# Editing a nanobody against a Pseudoduganella PEP-CTERM protein

The target is a PEP-CTERM protein-sorting domain-containing protein from Pseudoduganella.

Target sequence: MKLFSKLAAAAVCALAASTASADFLDSHISFHNDVIYHSFILEQSGGLTAWTDSYGLDPADPANFDPIVSLWREGVLVASNDDNDSIRPGEQGIYDAGFIAYGLTPGSYLFTISAYDNFALGTTLGAGFLRDGETPIVLANWCEPAGVCNPGEFVRLNWAVTPVPEPTTWAMLAAGLALAGAAARRRRG

Starting nanobody, numbered sequentially along the chain: EVQLLESGGGEVQPGGSLRLSCAASGFTLSRYMMSWYRQAPGKQREWVSVISKAGSTRYAESVKGRFTISRDNAKNTLYLQMSSLRAEDTAVYYCVRLDYSPSVVVLEEFEYWGQGTLVTVKP

Backbone model:
Amino acid sequence: MKLFSKLAAAAVCALAASTASADFLDSHISFHNDVIYHSFILEQSGGLTAWTDSYGLDPADPANFDPIVSLWREGVLVASNDDNDSIRPGEQGIYDAGFIAYGLTPGSYLFTISAYDNFALGTTLGAGFLRDGETPIVLANWCEPAGVCNPGEFVRLNWAVTPVPEPTTWAMLAAGLALAGAAARRRRG
Amino acid sequence: EVQLLESGGGEVQPGGSLRLSCAASGFTLSRYMMSWYRQAPGKQREWVSVISKAGSTRYAESVKGRFTISRDNAKNTLYLQMSSLRAEDTAVYYCVRLDYSPSVVVLEEFEYWGQGTLVTVKP
């Protein structure tokens, strides 16, 4: 029992740490109050890790605008972050965004990306964004609040999905590894 | 524990002024986007105003030019200065904290609501 438990746990941990598929969006804004919209389909239940890496590593001379990233499902907020350089340490600047969302169900999702401090006004997409209604300002003539003037227009959003294995799949994988271990021991012995 | 306590509501004549306060505890108010909402009897909740972490403000069209949102970070308190009050401003006013900064999200609430304070503008 202890040997099978250890083998099953080790195999399950290795399989559970298997592949997240990575994807990315390169985009740009022209005005301080632009919002980028990007839809994707989540095929299976699971988690999603999202992060930007376009702000720049030198906080005294960043390359691009300070991004805010939100994830939406049917117009309802699922996740949002404006500052997280800890998803990919050493690749993200101090004001890049990122989050890990768990418990996602299959279906259509929407990313929004905007410049700081153009936050969503509430937990519904229809509520709009903080700087809606302002006369647009090109980034070349704009200063971020308490930040850099004339930021670059570029953003890269990366994301990776981590499907949660079906309970039956977990049971089949554990049983298969236990049987293979037992068979191997009998042949050696 | 996070708490939001509104005060300053009461009865006022049309054209009058009131200042609402929202004392925050359990968190640093200036690290969050903060909003005022209101709910009149028999109506849906209505967004009134917002102040971002950076201090940028926005107002609903129905209150623009009459209401001013502000904060005092040393007192950890949000304010709504209301002037030129009208009968249609009668409502329970709520202070709301908006949290868009979690690094890890598991179906969490992004809005934390106070208990509200009643403003009555006499007909």

All structures and binding outcomes here are computed predictions, not measurements.

## S103H

Q: In the binder's CDR3, S103 hydrogen-bonds to target N84 and pairs backbones with target I100. Is the binder improved by S103H?

A: It appears so: predicted binding improves, and this candidate becomes the parent for further edits. H103 keeps both bonds, rests against N84 and adds a hydrogen bond to the target's D83 backbone. A polar ring that can both pack and bond probably suits this polar loop.

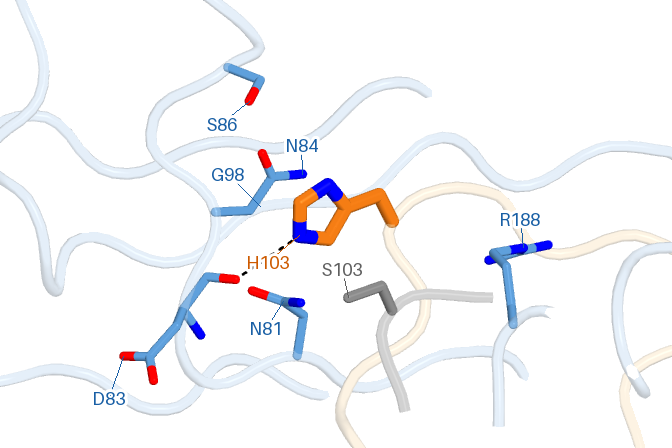
S103H, with the old side chain in gray, the new one in orange and target residues including D83 and N84 in blue. In every panel, a dashed line is a polar contact in that particular model; the text counts only contacts that most of the models share.

## Y32K and A54V

Q: Binder Y32 in CDR1 has no steady target contact, while A54 in CDR2 touches target Y116 and P145. Would Y32K with A54V compromise the binder's hold?

A: Yes, the predicted hold is far weaker, so the parent stays. V54 keeps only the P145 contact, and K32 finds no partner. Valine may fit poorly, or losing tyrosine may unsettle CDR1, but the two effects cannot be separated.

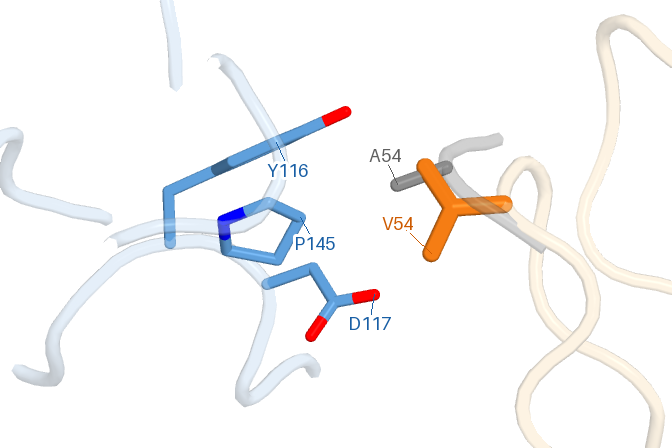
A54V with target Y116, D117 and P145.

## F27I and R97K

Q: Neither F27 in the binder's CDR1 nor R97 in its CDR3 consistently touches the target. Do F27I and R97K together affect binding?

A: They seem to: predicted binding weakens, and both are dropped. The new residues also make no steady contact, so the interface offers little explanation. One or both originals may support the binder's own loops.

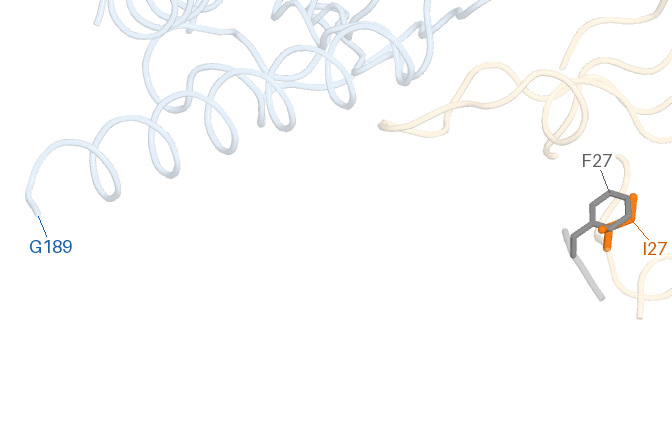
F27I with target G189.

## Y100H

Q: Binder Y100 in CDR3 lies against target L77, S80, F119 and A120, and hydrogen-bonds to the backbones of A120 and G122. What happens with Y100H?

A: Computed binding deteriorates sharply, and the parent stands. Of those contacts, H100 retains only F119. Histidine is probably too short to span this site, where tyrosine offers a broad ring and a hydroxyl that reaches the target backbone.

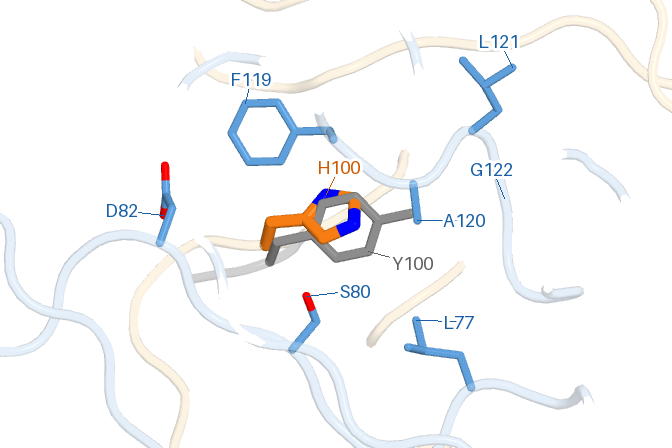
Y100H with target L77, S80, F119, A120 and G122.

## H103P

Q: In CDR3, binder H103 engages target D83 and N84 and pairs backbones with I100. Does H103P improve the binder?

A: It appears not; predicted binding worsens, so histidine stays. P103 preserves the I100 backbone bond but loses the D83 and N84 contacts. Proline's side chain cannot hydrogen-bond, and new bonds from neighbouring binder residues apparently do not compensate.

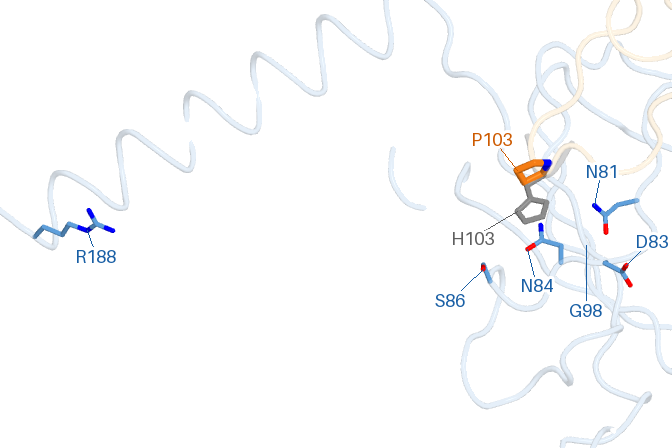
H103P with target N81, D83 and N84.

## S35N and V106L

Q: Binder S35 in CDR1 grazes target L121, and binder V106 in CDR3 rests on target Y102. Would S35N with V106L loosen the binder's hold?

A: Yes, the prediction is much worse, and neither edit is kept. The candidate has no reliably modelled position on the target, so its contacts cannot be read. Both side chains grow, which makes crowding possible, but neither can be singled out.

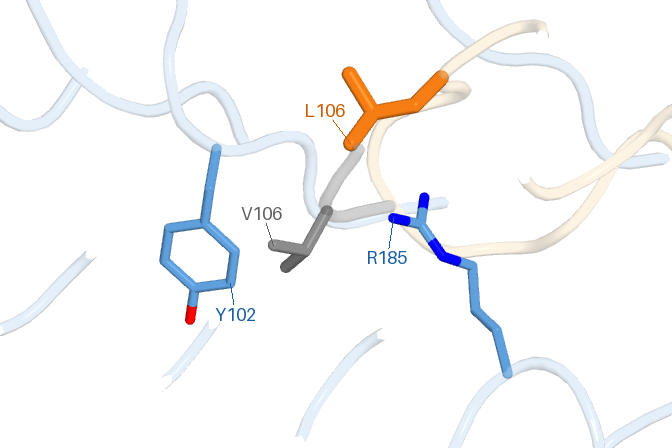
V106L laid onto the parent's pose, with target Y102 and R185.

## V104Y

Q: Binder V104 in CDR3 leans on target Y102. Does V104Y change how the binder binds?

A: It seems to: modelled binding weakens greatly, and valine remains. Y104 touches target I100 as well as Y102, but binder H103 loses its bond to target D83, and binder V105 its backbone bond to target Y102. The bulky ring may push this stretch of CDR3 out of alignment.

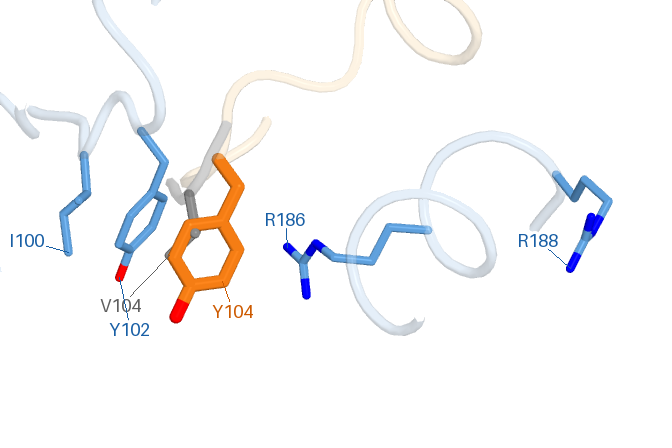
V104Y with target I100 and Y102.

## P102L

Q: Binder P102 in CDR3 only brushes target S80, N81, G98 and F99. What happens when the binder carries P102L?

A: Predicted binding improves, making this the new parent, with S103H and P102L. The backbone of L102 hydrogen-bonds to target N81, and binder Y100 gains a backbone bond with target D82. Proline lacks a backbone NH and restricts the chain, so its removal may matter more than the leucine side chain.

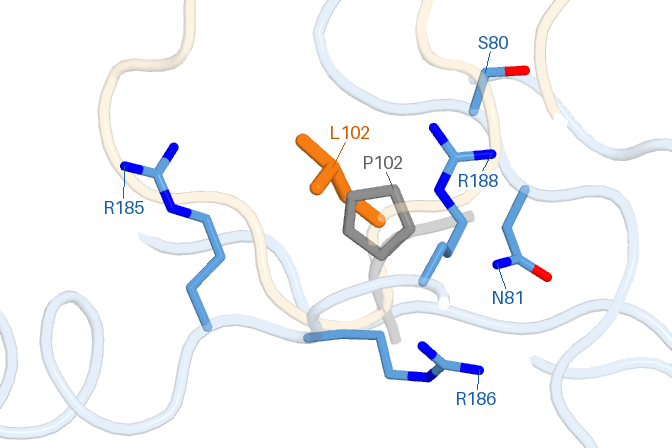
P102L with target S80 and N81.

## V105T

Q: Binder V105 in CDR3 sits against target A79 and pairs backbones with target I100 and Y102. Is V105T an improvement?

A: It appears not; computed binding is far worse, and the parent is retained. T105 keeps A79 and I100 but loses the Y102 bond, while binder K53, A54 and Y100 each lose some packing. Threonine resembles valine in shape, which suggests that a hydroxyl is unwelcome in this nonpolar spot.

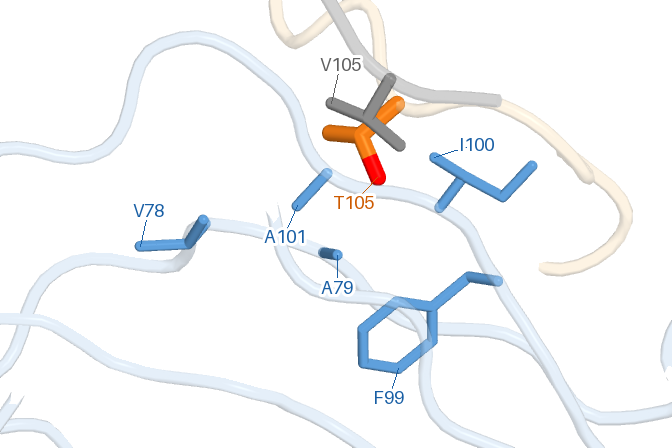
V105T with target A79, I100 and A101.

## S56R and Y100H

Q: Binder S56 in CDR2 hydrogen-bonds to target D117 and R131, while binder Y100 spans the site around target L77, F119 and G122. Would S56R with Y100H compromise the hold?

A: Yes, a large loss is predicted, and both are discarded. R56 forms a salt bridge with target E134, but gives up serine's bonds and brings its positive charge near R131. H100 loses L77 and G122. Y100H already fared badly alone, so the share due to S56R is unclear.

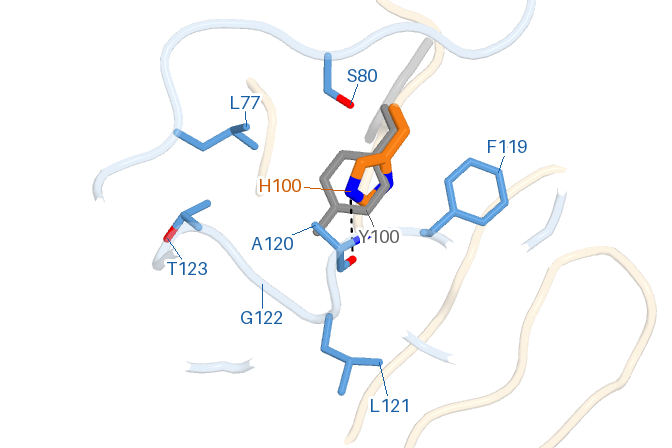
Y100H with target L77, S80, F119, A120 and G122.

## M33L

Q: Binder M33 in CDR1 contacts target F119 and L121. Does M33L affect binding?

A: It doesn't appear to: the prediction is about level, and the parent keeps methionine. L33 still touches F119, though no longer L121. Another hydrophobic side chain of similar size seems adequate here.

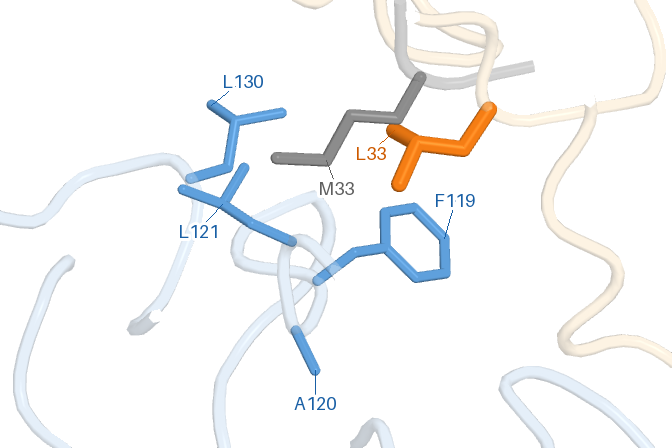
M33L with target F119 and L121.

## F110L

Q: Binder F110 in CDR3 covers target L77, V78, A79 and T123. What becomes of binding with F110L?

A: It is predicted to fall steeply, so phenylalanine stays. L110 reaches only L77, and binder S56 and V105 each lose a hydrogen bond. Leucine is hydrophobic too, but probably lacks the breadth to cover this largely nonpolar patch.

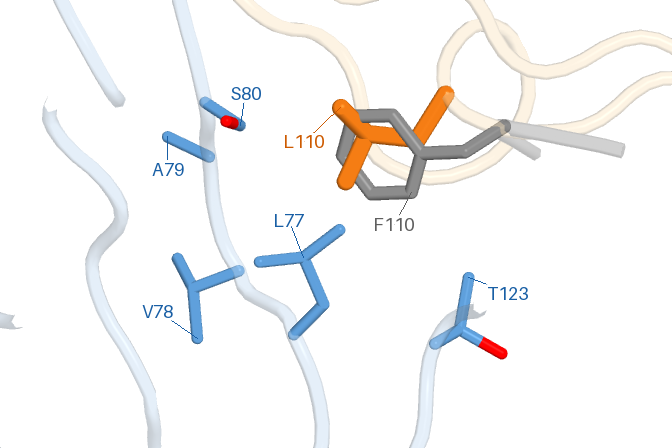
F110L with target L77, V78, A79 and T123.

## S101N and H103G

Q: In CDR3, the backbone of binder S101 bonds to target N81, and binder H103 engages target D83, N84 and I100. Is the binder improved by S101N with H103G?

A: It appears not; modelled binding is much poorer, and the parent stands. N101 bonds to target D82, but both it and binder L102 lose their bonds to N81. G103 keeps only the I100 backbone pairing. Removing histidine's contacts and loosening the loop plausibly hurts, though either edit could contribute.

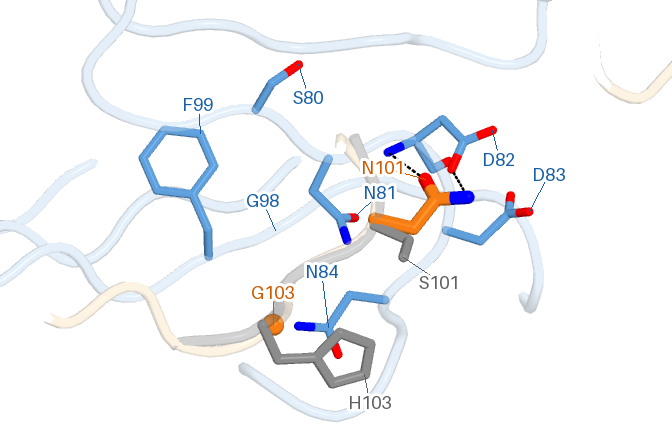
S101N and H103G with target N81, D82, D83 and N84.

## E108Q

Q: Binder E108 in CDR3 has no lasting contact with the target. Would E108Q weaken the binder's hold?

A: Unlikely; the predicted hold stays about the same, and the edit is not carried forward. Q108 also lacks a steady partner, so the charge here probably matters little.

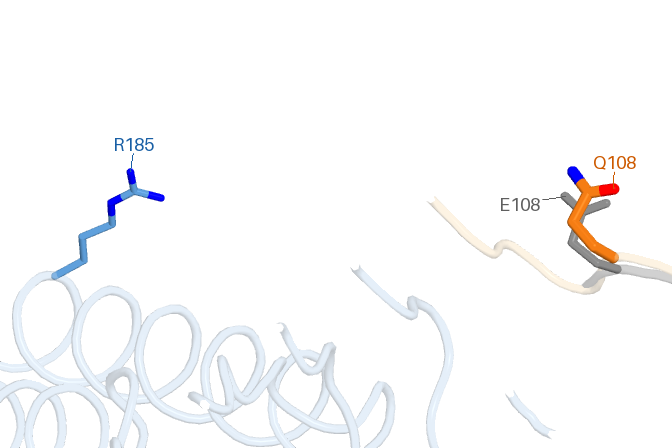
E108Q with target R185.

## D99E

Q: Binder D99, also in CDR3, has no steady target partner either. Does D99E make a difference to binding?

A: It seems to: predicted binding is far weaker, and aspartate stays. No dependable bound arrangement emerges, so contacts cannot explain the loss. The charge is unchanged, which suggests that aspartate's shorter length may help shape CDR3.

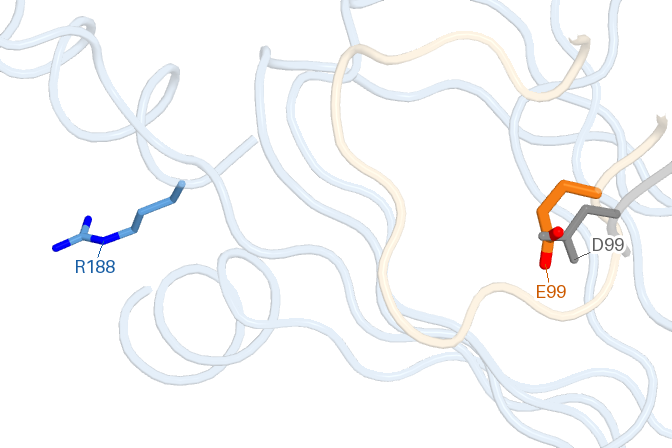
D99E with target R188.

## H103F

Q: The ring of binder H103 rests on target N84 and hydrogen-bonds to it and to the D83 backbone. What happens with H103F?

A: Computed binding deteriorates greatly, leaving the parent in place. F103 keeps the N84 packing and the backbone bond with target I100, but loses the side-chain hydrogen bonds. A ring alone seems insufficient, probably because it covers polar groups without offering them a partner.

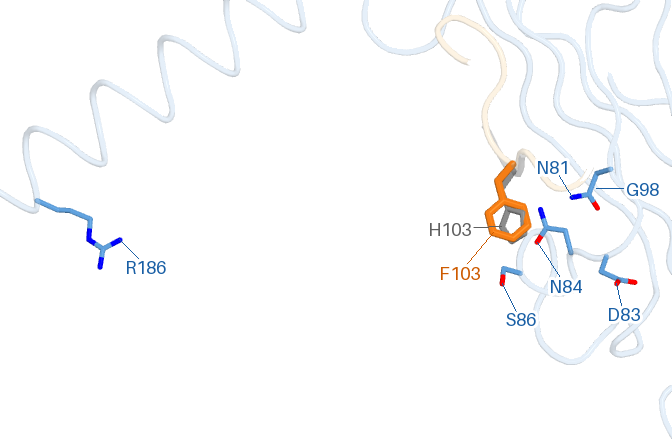
H103F with target N81, D83 and N84.

## R58K and L102H

Q: Binder R58 in CDR2 touches target L130 and D132 and bonds to the backbones of F129 and D132. Binder L102 bonds through its backbone to target N81. Would R58K with L102H compromise the hold?

A: Unlikely; the hold is predicted to tighten, and this candidate becomes the parent. K58 loses the F129 bond and D132 packing, but keeps L130 and the D132 bond and gains contact with target L121. H102 preserves the N81 bond. Lysine's carbon chain may fit well against the two leucines, although neither edit is tested alone.

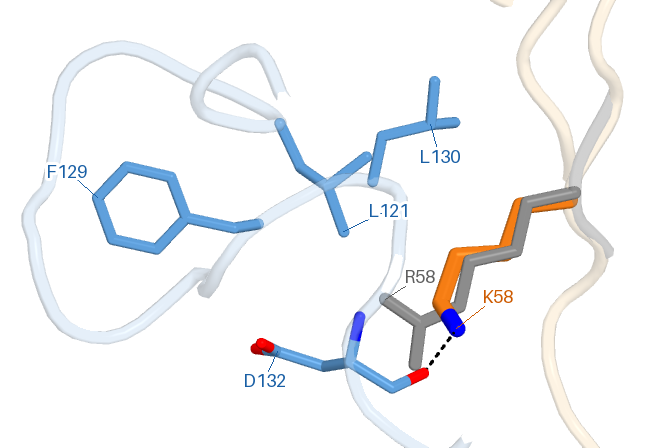
R58K with target L121, F129, L130 and D132.

## The design with R58K, P102H and S103H

This last parent is the best design overall, and is predicted to bind far better than the starting nanobody, with a confidently modelled interface.

Final sequence: EVQLLESGGGEVQPGGSLRLSCAASGFTLSRYMMSWYRQAPGKQREWVSVISKAGSTKYAESVKGRFTISRDNAKNTLYLQMSSLRAEDTAVYYCVRLDYSHHVVVLEEFEYWGQGTLVTVKP

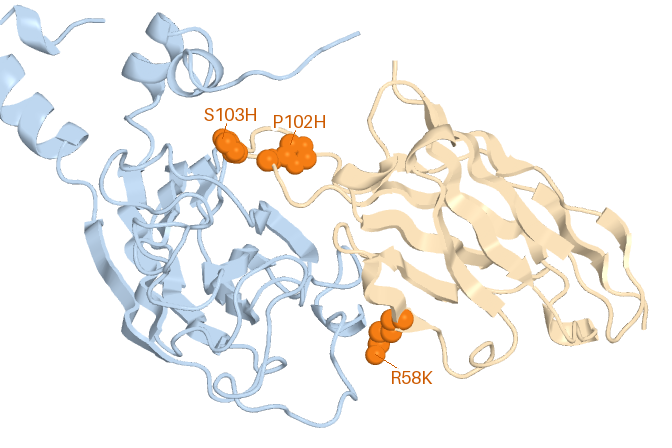
The whole final complex, with the target in pale blue, the binder in pale orange and the side chains changed by R58K, P102H and S103H as orange spheres.

## What this target wants from a binder

The predictions favor an interface carried mainly by CDR3. Binder position 100 wants tyrosine, to reach from target L77 to the A120 and G122 backbones, and position 110 wants a broad aromatic ring over target L77 to A79. Between them, valines at binder 104 and 105 suit the stretch that pairs backbones with target I100 and Y102. Histidine does best of the residues tried at binder 103, combining packing with hydrogen bonds to target D83 and N84. Binder 102 seems to need a backbone free to bond with target N81, as leucine and histidine allow.

Outside CDR3, the favored design has a medium-sized hydrophobic residue at 33 against target F119, and K53 in a salt bridge with target D82. It also keeps the small A54 and S56 and carries K58, though the evidence at those three positions comes only from paired edits.

The predictions argue against shrinking the binder's aromatic anchors, adding bulk at 104 or polarity at 105, and placing proline at 102 or a nonpolar residue at 103. They also call for care where there is no steady contact: E108Q changes little, yet the similarly modest D99E brings a large predicted loss.